The target is a DUF982 domain-containing protein from Hyphomicrobiales, and the sequence shown may be one domain of it. Its binding site is mostly helical, with nonpolar side chains lying among charged ones.

Target sequence: MSKPMEIRPFGIAIDVKPGGYRVVKSIQQMSEILLDRWPEDKRNDDWEVARAACARALDTWTSAEAARAAFIMAAQAANIHVDADASGSSLPKVGDRWL

The starting binder is a nanobody: QVQLVETGGGLVQAGGSLRLSCAASGNISTIHIMGWFRQAPGKQRELVAAINIGGITVYADSVKGRFTISRDNTKGSVYLQMNSLKPEDTAVYYCAAISLLSRSTVDEYWGRGTQVTVSS

Structure prediction before any mutation:
């Protein structure tokens, strides 16, 4: 059994109801979002960098932080809201409550 | 290859300011993202601020409103203006860059780091 490569959690408002967030806790989850849920018309160079950074990420914390930063920047470039402050919860958020 | 050299670290009183600079050399035209990470003893390295080639910025919540990242794409330089410094900002600050080489390939580059110490 291998562990997913964990990151500091954050919320992203993608493929969720208004006011909701999907909580992202791993490189694998970031990769899945980039490949499976990212709007096609927003797959620009920032998306390419994020996807490649996630694919490159290894079992090292520094690579994970770089991938996380690249992902968040790609989301902002695509006008996809991110809540980088995960201080209160690691659960997905719906409305005013994390899921 | 890209090489990153940080300058501007030092000792400062709480409430003070510092400006960090990072100069990239080598294949700087491929650099897409530049940024600053920090690591305090016994803690994980964390993002402080990053900026992409188009000027989109990301900040850690703990530094928003106090720190400002900026970039000179022509020189391959990135800067971090740090105001209202707190003892909690004490760390080694690392410059980082991500280059986009092809659709499937990035490289990561890291500087050696510069110490920032904020005394109370």
């Amino acid at each position: 059994m291998s562990k997913p490569m964990e990151i500091r959690p954050f919320g992203i408002a993608i493929d969720v109801k208004p006011g909701g967030y999907r909580v992202v806790k791993s490189i694998q989850q970031m990769s899945e979002i980039l490949l499976d849920r990212w709007p096609e018309d927003k797959r620009n160079d920032d998306w390419e960098v994020a996807r490649a950074a996630c694919a490159r990420a290894l079992d090292t914390w520094t690579s994970a932080e770089a991938a996380r930063a690249a992902f968040i920047m790609a989301a902002q470039a695509a006008n996809i809201h991110v809540d980088a402050d995960a201080s209160g919860s690691s659960l997905p958020k719906v409305g005013d409550r994390w899921l | 290859q890209v090489q990153l050299v940080e300058t501007g670290g030092g000792l400062v009183q709480a409430g003070g300011s510092l400006r960090l600079s990072c100069a990239a050399s080598g294949n700087i035209s491929t650099i897409h993202i530049m940024g600053w990470f920090r690591q305090a003893p016994g803690k994980q390295r964390e993002l402080v601020a990053a900026i992409n080639i188009g000027g989109i910025t990301v900040y850690a919540d703990s530094v928003k409103g106090r720190f400002t990242i900026s970039r000179d794409n022509t020189k391959g330089s990135v800067y971090l203006q740090m105001n209202s410094l707190k003892p909690e900002d004490t760390a080694v600050y690392y410059c980082a860059a991500i280059s986009l080489l092809s659709r499937s390939t990035v490289d990561e580059y890291w500087g050696r780091g510069t110490q920032v110490t904020v005394s109370s």

Residues are numbered sequentially along each chain, not by an antibody scheme. All structures and effects on binding are computed, not measured.

At the start, the binder's CDR1 and CDR2 loops hydrogen-bond to target Asp46 and cover target Met73, while CDR3 extends from target Asp45 to Arg56 and Ala66. The framework also touches the target.

## Variant 1

Given alanine in place of binder Asn52, asparagine for Ile98, tyrosine for Thr105 and glutamate for Val106, predicted binding drops sharply. No reliable pose emerges. Asn52 normally hydrogen-bonds to target Asp46, while Ile98 and Val106 cover largely nonpolar surface, so both polar and hydrophobic contacts probably suffer.

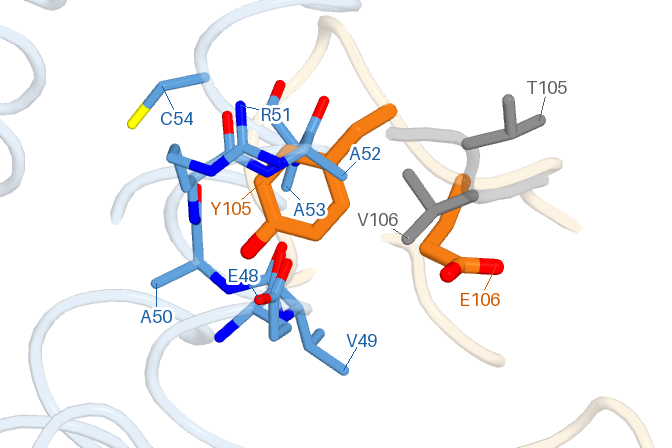
Glu106 and Tyr105 are overlaid on the earlier pose near target Val49 and Ala52, with old side chains gray, new ones orange and target residues blue. The close-ups each come from a single predicted structure, whose polar contacts are dashed; the text goes by what most predictions agree on, which may be fewer bonds.

## Variant 2

With methionine in place of His32, phenylalanine for both Ile33 and Ile51, and histidine for Asn52, the binder is expected to bind far worse. Its placement is uncertain. Both original hydrogen-bond partners of target Asp46 are replaced, and a ring at 33 may crowd target Ala70 and Met73.

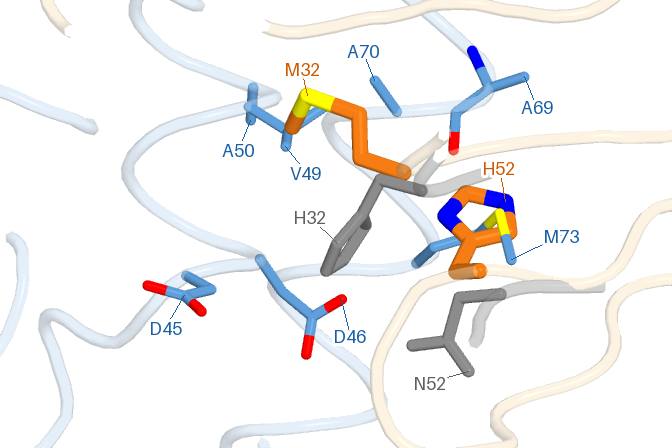
Met32 and His52 are overlaid on the earlier pose near target Asp46 and Met73.

## Variant 3

Carrying lysine in place of binder Asn52 and glutamate for Ile98, the modelled complex appears far less stable than the running best. Without a dependable pose, one can only infer that a carboxylate is a poor partner for target Ala66, or that lysine is too long to copy asparagine's hydrogen bond.

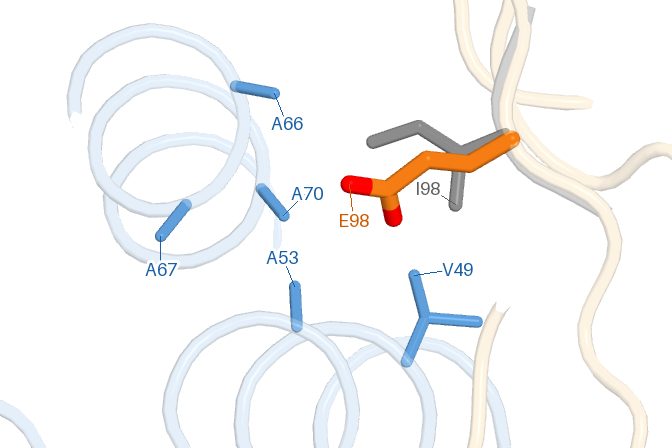
Glu98 is overlaid on the earlier pose near target Ala66.

## Variant 4

The variant with valine in place of His32 and aspartate for Val106 is predicted to bind less avidly than the running best. Its contacts are unresolved. Valine cannot reproduce histidine's hydrogen bond to target Asp46, and aspartate would bring charge against target Val49, Ala52 and Ala53.

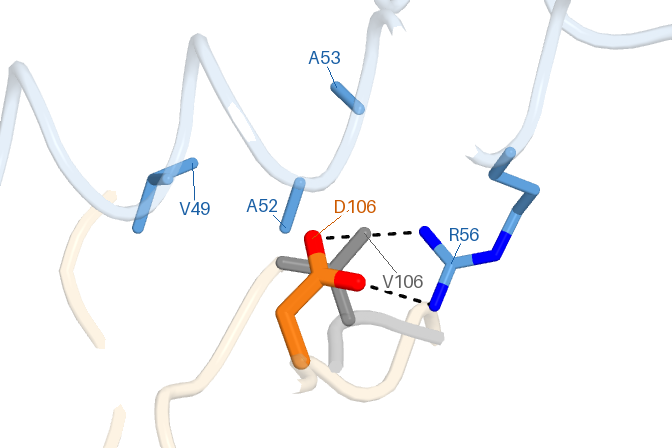
Asp106 is shown with target Val49, Ala52, Ala53 and Arg56.

## Variant 5

Lysine in place of Ser104 and tryptophan for Asp107 make computed binding far weaker than the running best's. No clear pose results. The original CDR3 residues only graze the target, near its Arg51 and Arg56, so adding positive charge and removing negative charge there may be costly.

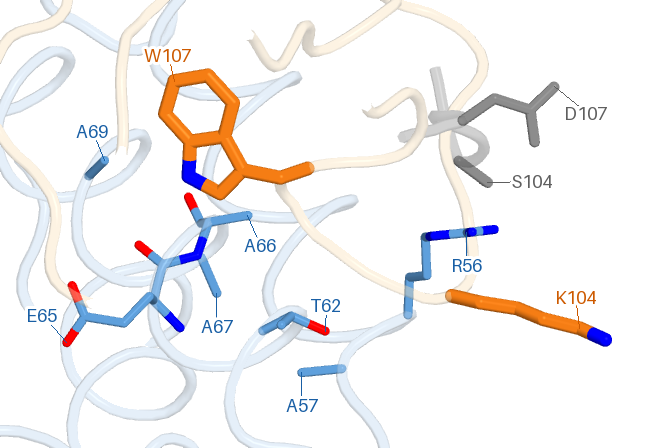
Lys104 and Trp107 are overlaid on the earlier pose, with target Arg56, Thr62 and Glu65.

## Variant 6

With phenylalanine in place of Ile56 and aspartate for Ser104, the variant is predicted to bind much more strongly, and it becomes the running best. In CDR2, Phe56 keeps isoleucine's contact with target Ala77 and adds Gln76. Asp104 forms a salt bridge with target Arg51, which serine only brushes, although it also approaches the like-charged Glu48. Either substitution could supply the gain, which comes despite the loss of framework packing on target Trp61 and Thr62.

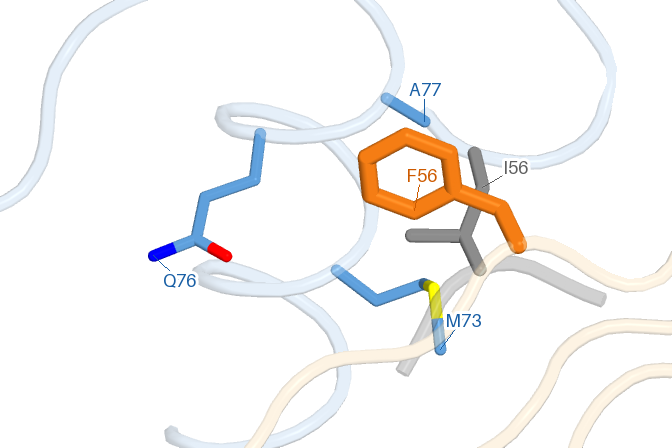
Phe56 is shown with target Met73, Gln76 and Ala77.

## Variant 7

Given arginine in place of His32, tyrosine for Ile33, asparagine for Arg103 and methionine for Val106, predicted binding falls steeply. The binder cannot be placed reliably. Asparagine gives up Arg103's salt bridge to target Glu48, and three larger side chains may overcrowd the surface around target Val49.

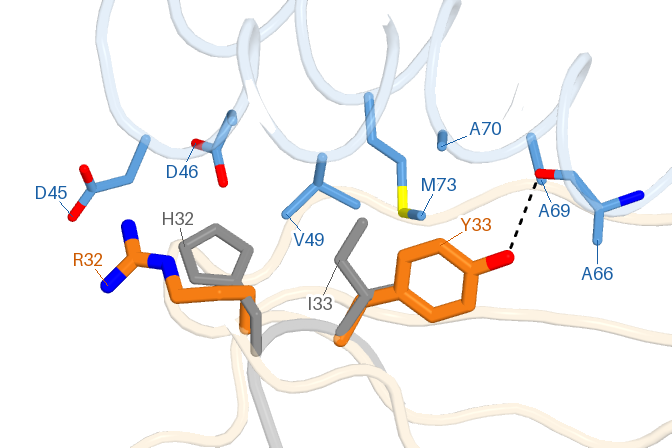
Tyr33 and Arg32 are shown with target Asp46, Val49 and Met73.

## Variant 8

With valine in place of Ile33 and glutamine for Glu108, the binder is expected to bind far worse. These modest changes leave no trustworthy pose. Valine has less reach toward target Val49, Ala70 and Met73, while neutral glutamine cannot keep the salt bridge to target Arg56. Either loss could matter.

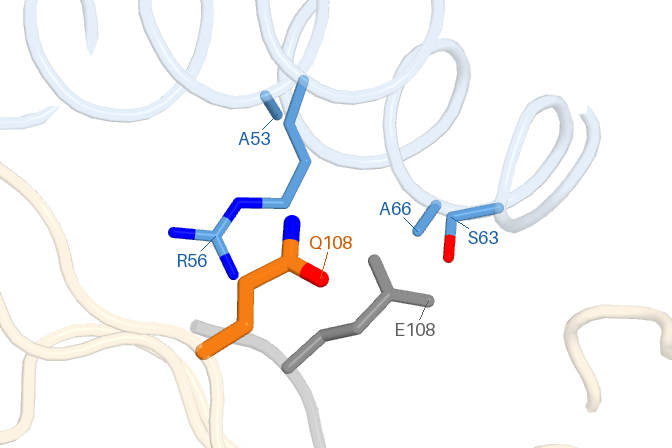
Gln108 is shown with target Arg56 and Ser63.

## Variant 9

Carrying isoleucine in place of binder Phe56 and glutamate for Asp107, the modelled complex appears much less stable than the running best. Ile56 still touches target Gln76 and Ala77, and Glu107 gains a salt bridge to target Arg56. Binder Phe37 and Val58 slip off target Ala69 and Gln76 respectively, but the contacts do not readily explain so large a drop.

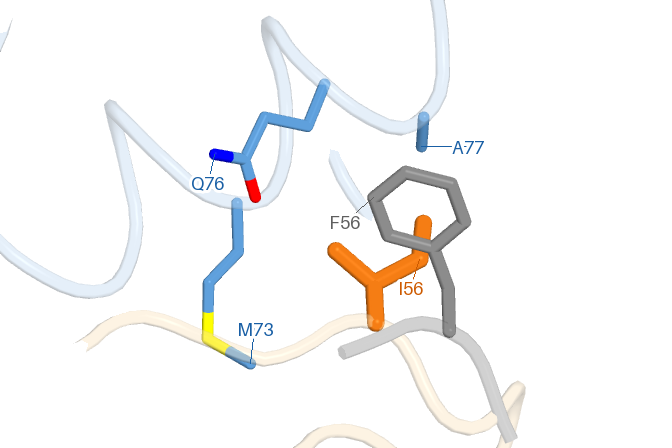
Ile56 is shown with target Gln76 and Ala77.

## Variant 10

The variant with valine in place of Phe56 and isoleucine for Val58 is predicted to bind more avidly, and both substitutions carry forward. Val56 retains target Gln76 and Ala77 and adds Met73. The longer Ile58 keeps target Met73 and Gln76 while reaching Ala69 and Ile72. Together these branched CDR2 side chains seem to fit the helix more closely.

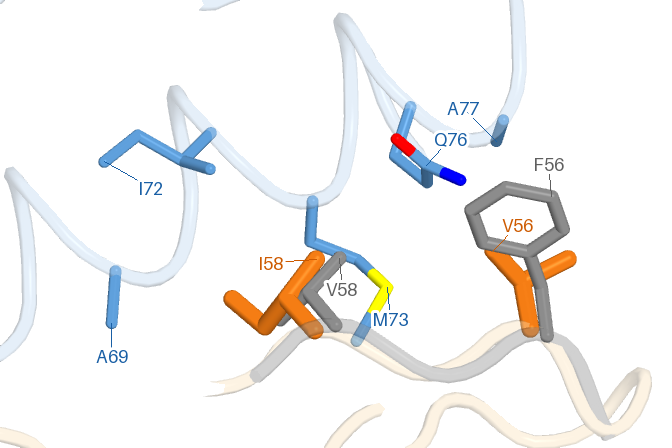
Ile58 and Val56 are shown with target Ile72, Met73 and Gln76.

## Variant 11

Tryptophan in place of Leu100 and leucine for Thr105 leave computed binding roughly equivalent to the running best's, and the pair is set aside. Trp100 adds target Glu48 to leucine's contacts with Asp45 and Val49, while Leu105, like threonine, only skims target Ala52. Packing gained and lost elsewhere may even out the result.

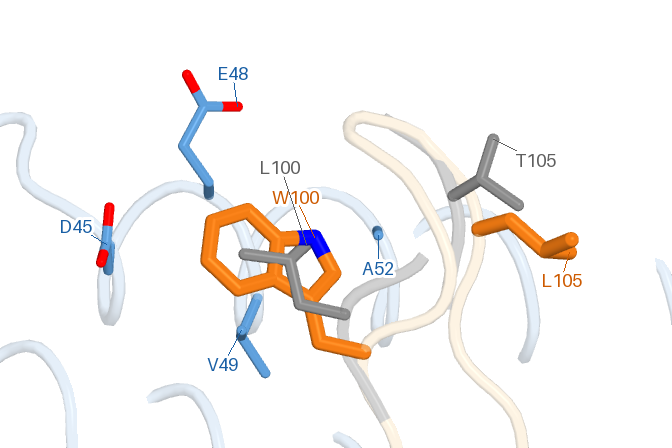
Trp100 and Leu105 are shown with target Glu48, Val49 and Ala52.

## Variant 12

With serine in place of Thr30, valine for Ile53, tryptophan for Leu100 and aspartate for Glu108, the variant is predicted to bind more strongly, and all four carry forward. Binder positions 30 and 53 make no lasting target contact before or after, and Trp100 again adds target Glu48.

In the previous running best, Glu108 merely rests against target Arg56 and Ser63. The shorter Asp108 forms a salt bridge to the first, hydrogen-bonds to the second and touches Ala66. It is a plausible contributor, though no variant isolates it.

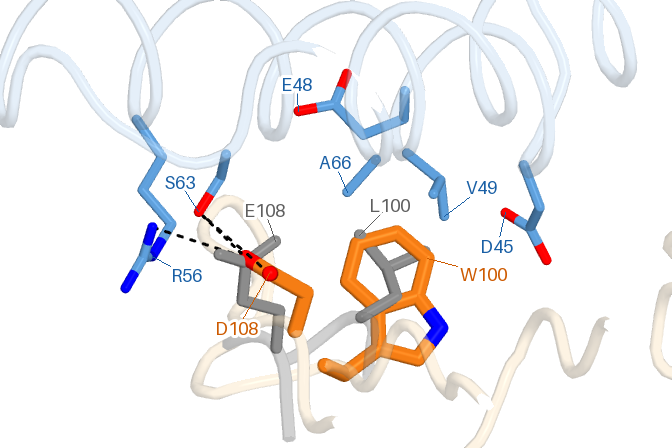
Asp108 and Trp100 are shown with target Glu48, Val49, Arg56 and Ser63.

## Variant 13

Given lysine in place of Trp100 and glutamate for Asp107, predicted binding stays about level, so the running best stands. Lys100 still lies against target Val49 and forms salt bridges with Asp45 and Glu48, perhaps compensating for the lost ring. Glu107 preserves the salt bridge to target Arg56 but not aspartate's packing.

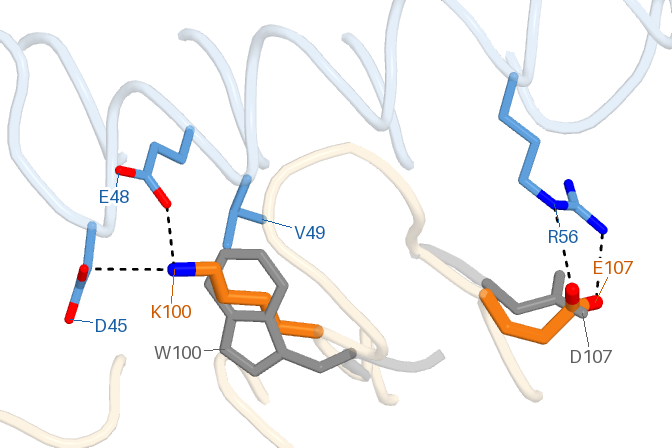
Lys100 and Glu107 are shown with target Asp45, Glu48 and Arg56.

## Variant 14

With tyrosine in place of His32 and isoleucine for Val56, the binder is expected to bind about the same, and neither is kept. Tyrosine, another polar ring, maintains the hydrogen bond to target Asp46 and the contact with Val49. Ile56 meets the same target residues as valine.

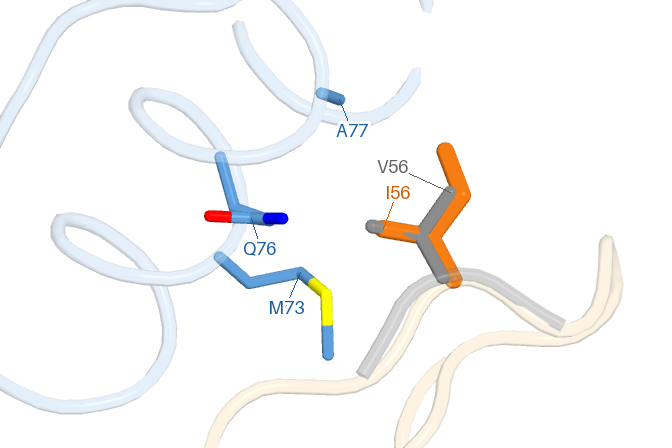
Ile56 is shown with target Met73, Gln76 and Ala77.

## Variant 15

Carrying phenylalanine in place of binder His32 and lysine for Ile98, the modelled complex appears far less stable than the running best. Its geometry is uncertain. Phenylalanine lacks a group to hydrogen-bond with target Asp46, and lysine would put charge against target Ala66, so both are suspect.

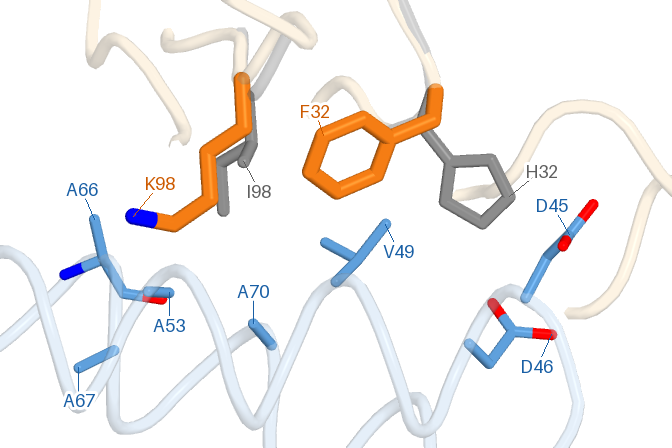
Lys98 and Phe32 are overlaid on the earlier pose near target Asp46 and Ala66.

## Variant 16

The variant with tyrosine in place of Asp104, phenylalanine for Thr105, glutamate for Val106 and methionine for Asp108 is predicted to bind much less avidly. Phe105 gains contact with target Ala53 and Arg56, but positions 104 and 106 disengage. Met108 lies on target Glu65 and Ala66, and target Arg56 loses its salt bridges to binder positions 107 and 108. The new packing apparently cannot repay these losses.

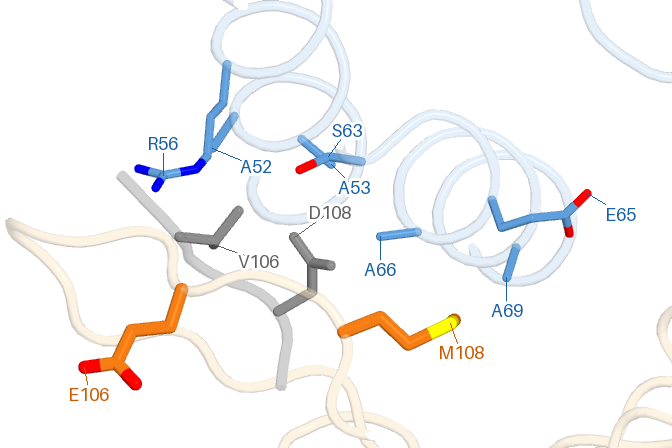
Met108 and Glu106 are shown with target Ala53, Arg56 and Ala66.

## Variant 17

Phenylalanine in place of binder Ala50, leucine for Ile58, glutamate for Asp104 and tryptophan for Val106 make computed binding far weaker. Phe50 reaches target Ala69, but Leu58 leaves target Met73, Glu104 loses the backbone hydrogen bond with target Arg51, and Trp106 trades target Val49 for Arg56. Added bulk may disturb the fit, since Ile33 and Ile98 also lose their target alanines.

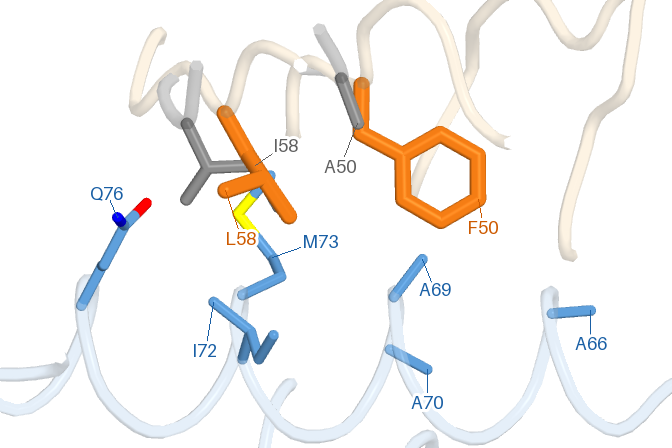
Leu58 and Phe50 are shown with target Ala69, Ile72 and Met73.

## Variant 18

With isoleucine in place of both Val53 and Val56, valine for Ile58 and glutamate for Asp108, the variant is predicted to bind less strongly than the running best. The CDR2 positions keep their contacts. Glu108 retains the bonds to target Arg56 and Ser63 but leaves Ala66, and Asp107 stops packing against target Arg56. Salt bridges appear elsewhere, so the contacts explain the decline only partly.

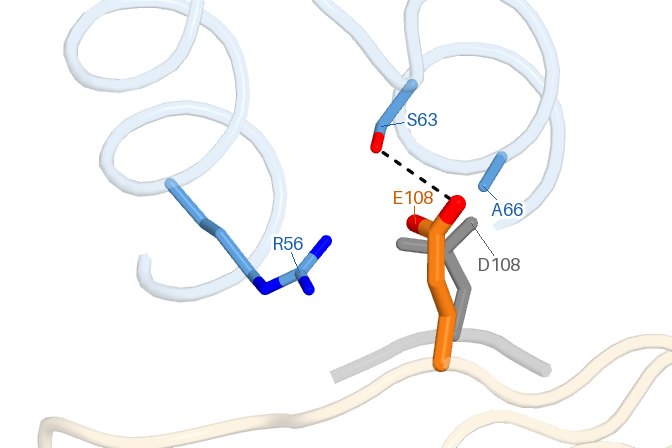
Glu108 is shown with target Arg56, Ser63 and Ala66.

## The resulting design

Variant 12 is the best overall, with a confidently modelled interface and far better predicted binding than the start. It carries Ser30, Val53, Val56, Ile58, Trp100, Asp104 and Asp108.

Final sequence: QVQLVETGGGLVQAGGSLRLSCAASGNISSIHIMGWFRQAPGKQRELVAAINVGGVTIYADSVKGRFTISRDNTKGSVYLQMNSLKPEDTAVYYCAAISWLSRDTVDDYWGRGTQVTVSS

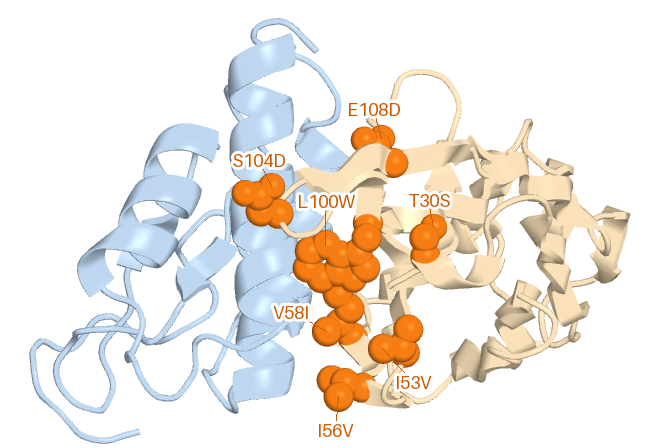
The final complex shows the target in pale blue, the binder in pale orange and side chains changed from the start as orange spheres.

Because substitutions come in groups, preferences at single positions are inferences. The predictions favor branched, nonpolar binder side chains against the helices: Ile33, Val56 and Ile58 around target Met73, Ile98 on target Ala66, and Val106 on target Val49, Ala52 and Ala53. Framework Phe37 and Leu47 add packing on target Ala69.

Around this patch, they favor matched polar partners. Target Asp46 takes hydrogen bonds from binder Asn52 and from histidine or tyrosine at 32. Target Arg51 and Arg56 suit an acidic CDR3, with aspartate at 104 and 108 and either acid at 107, depending on context. Binder position 100 is more permissive, accepting leucine, tryptophan or lysine.

The predictions disfavor combinations that put charge at binder positions 98 or 106, add bulk at 33 or 106, remove the hydrogen-bond partners of target Asp46, or take away the acids facing target Arg56.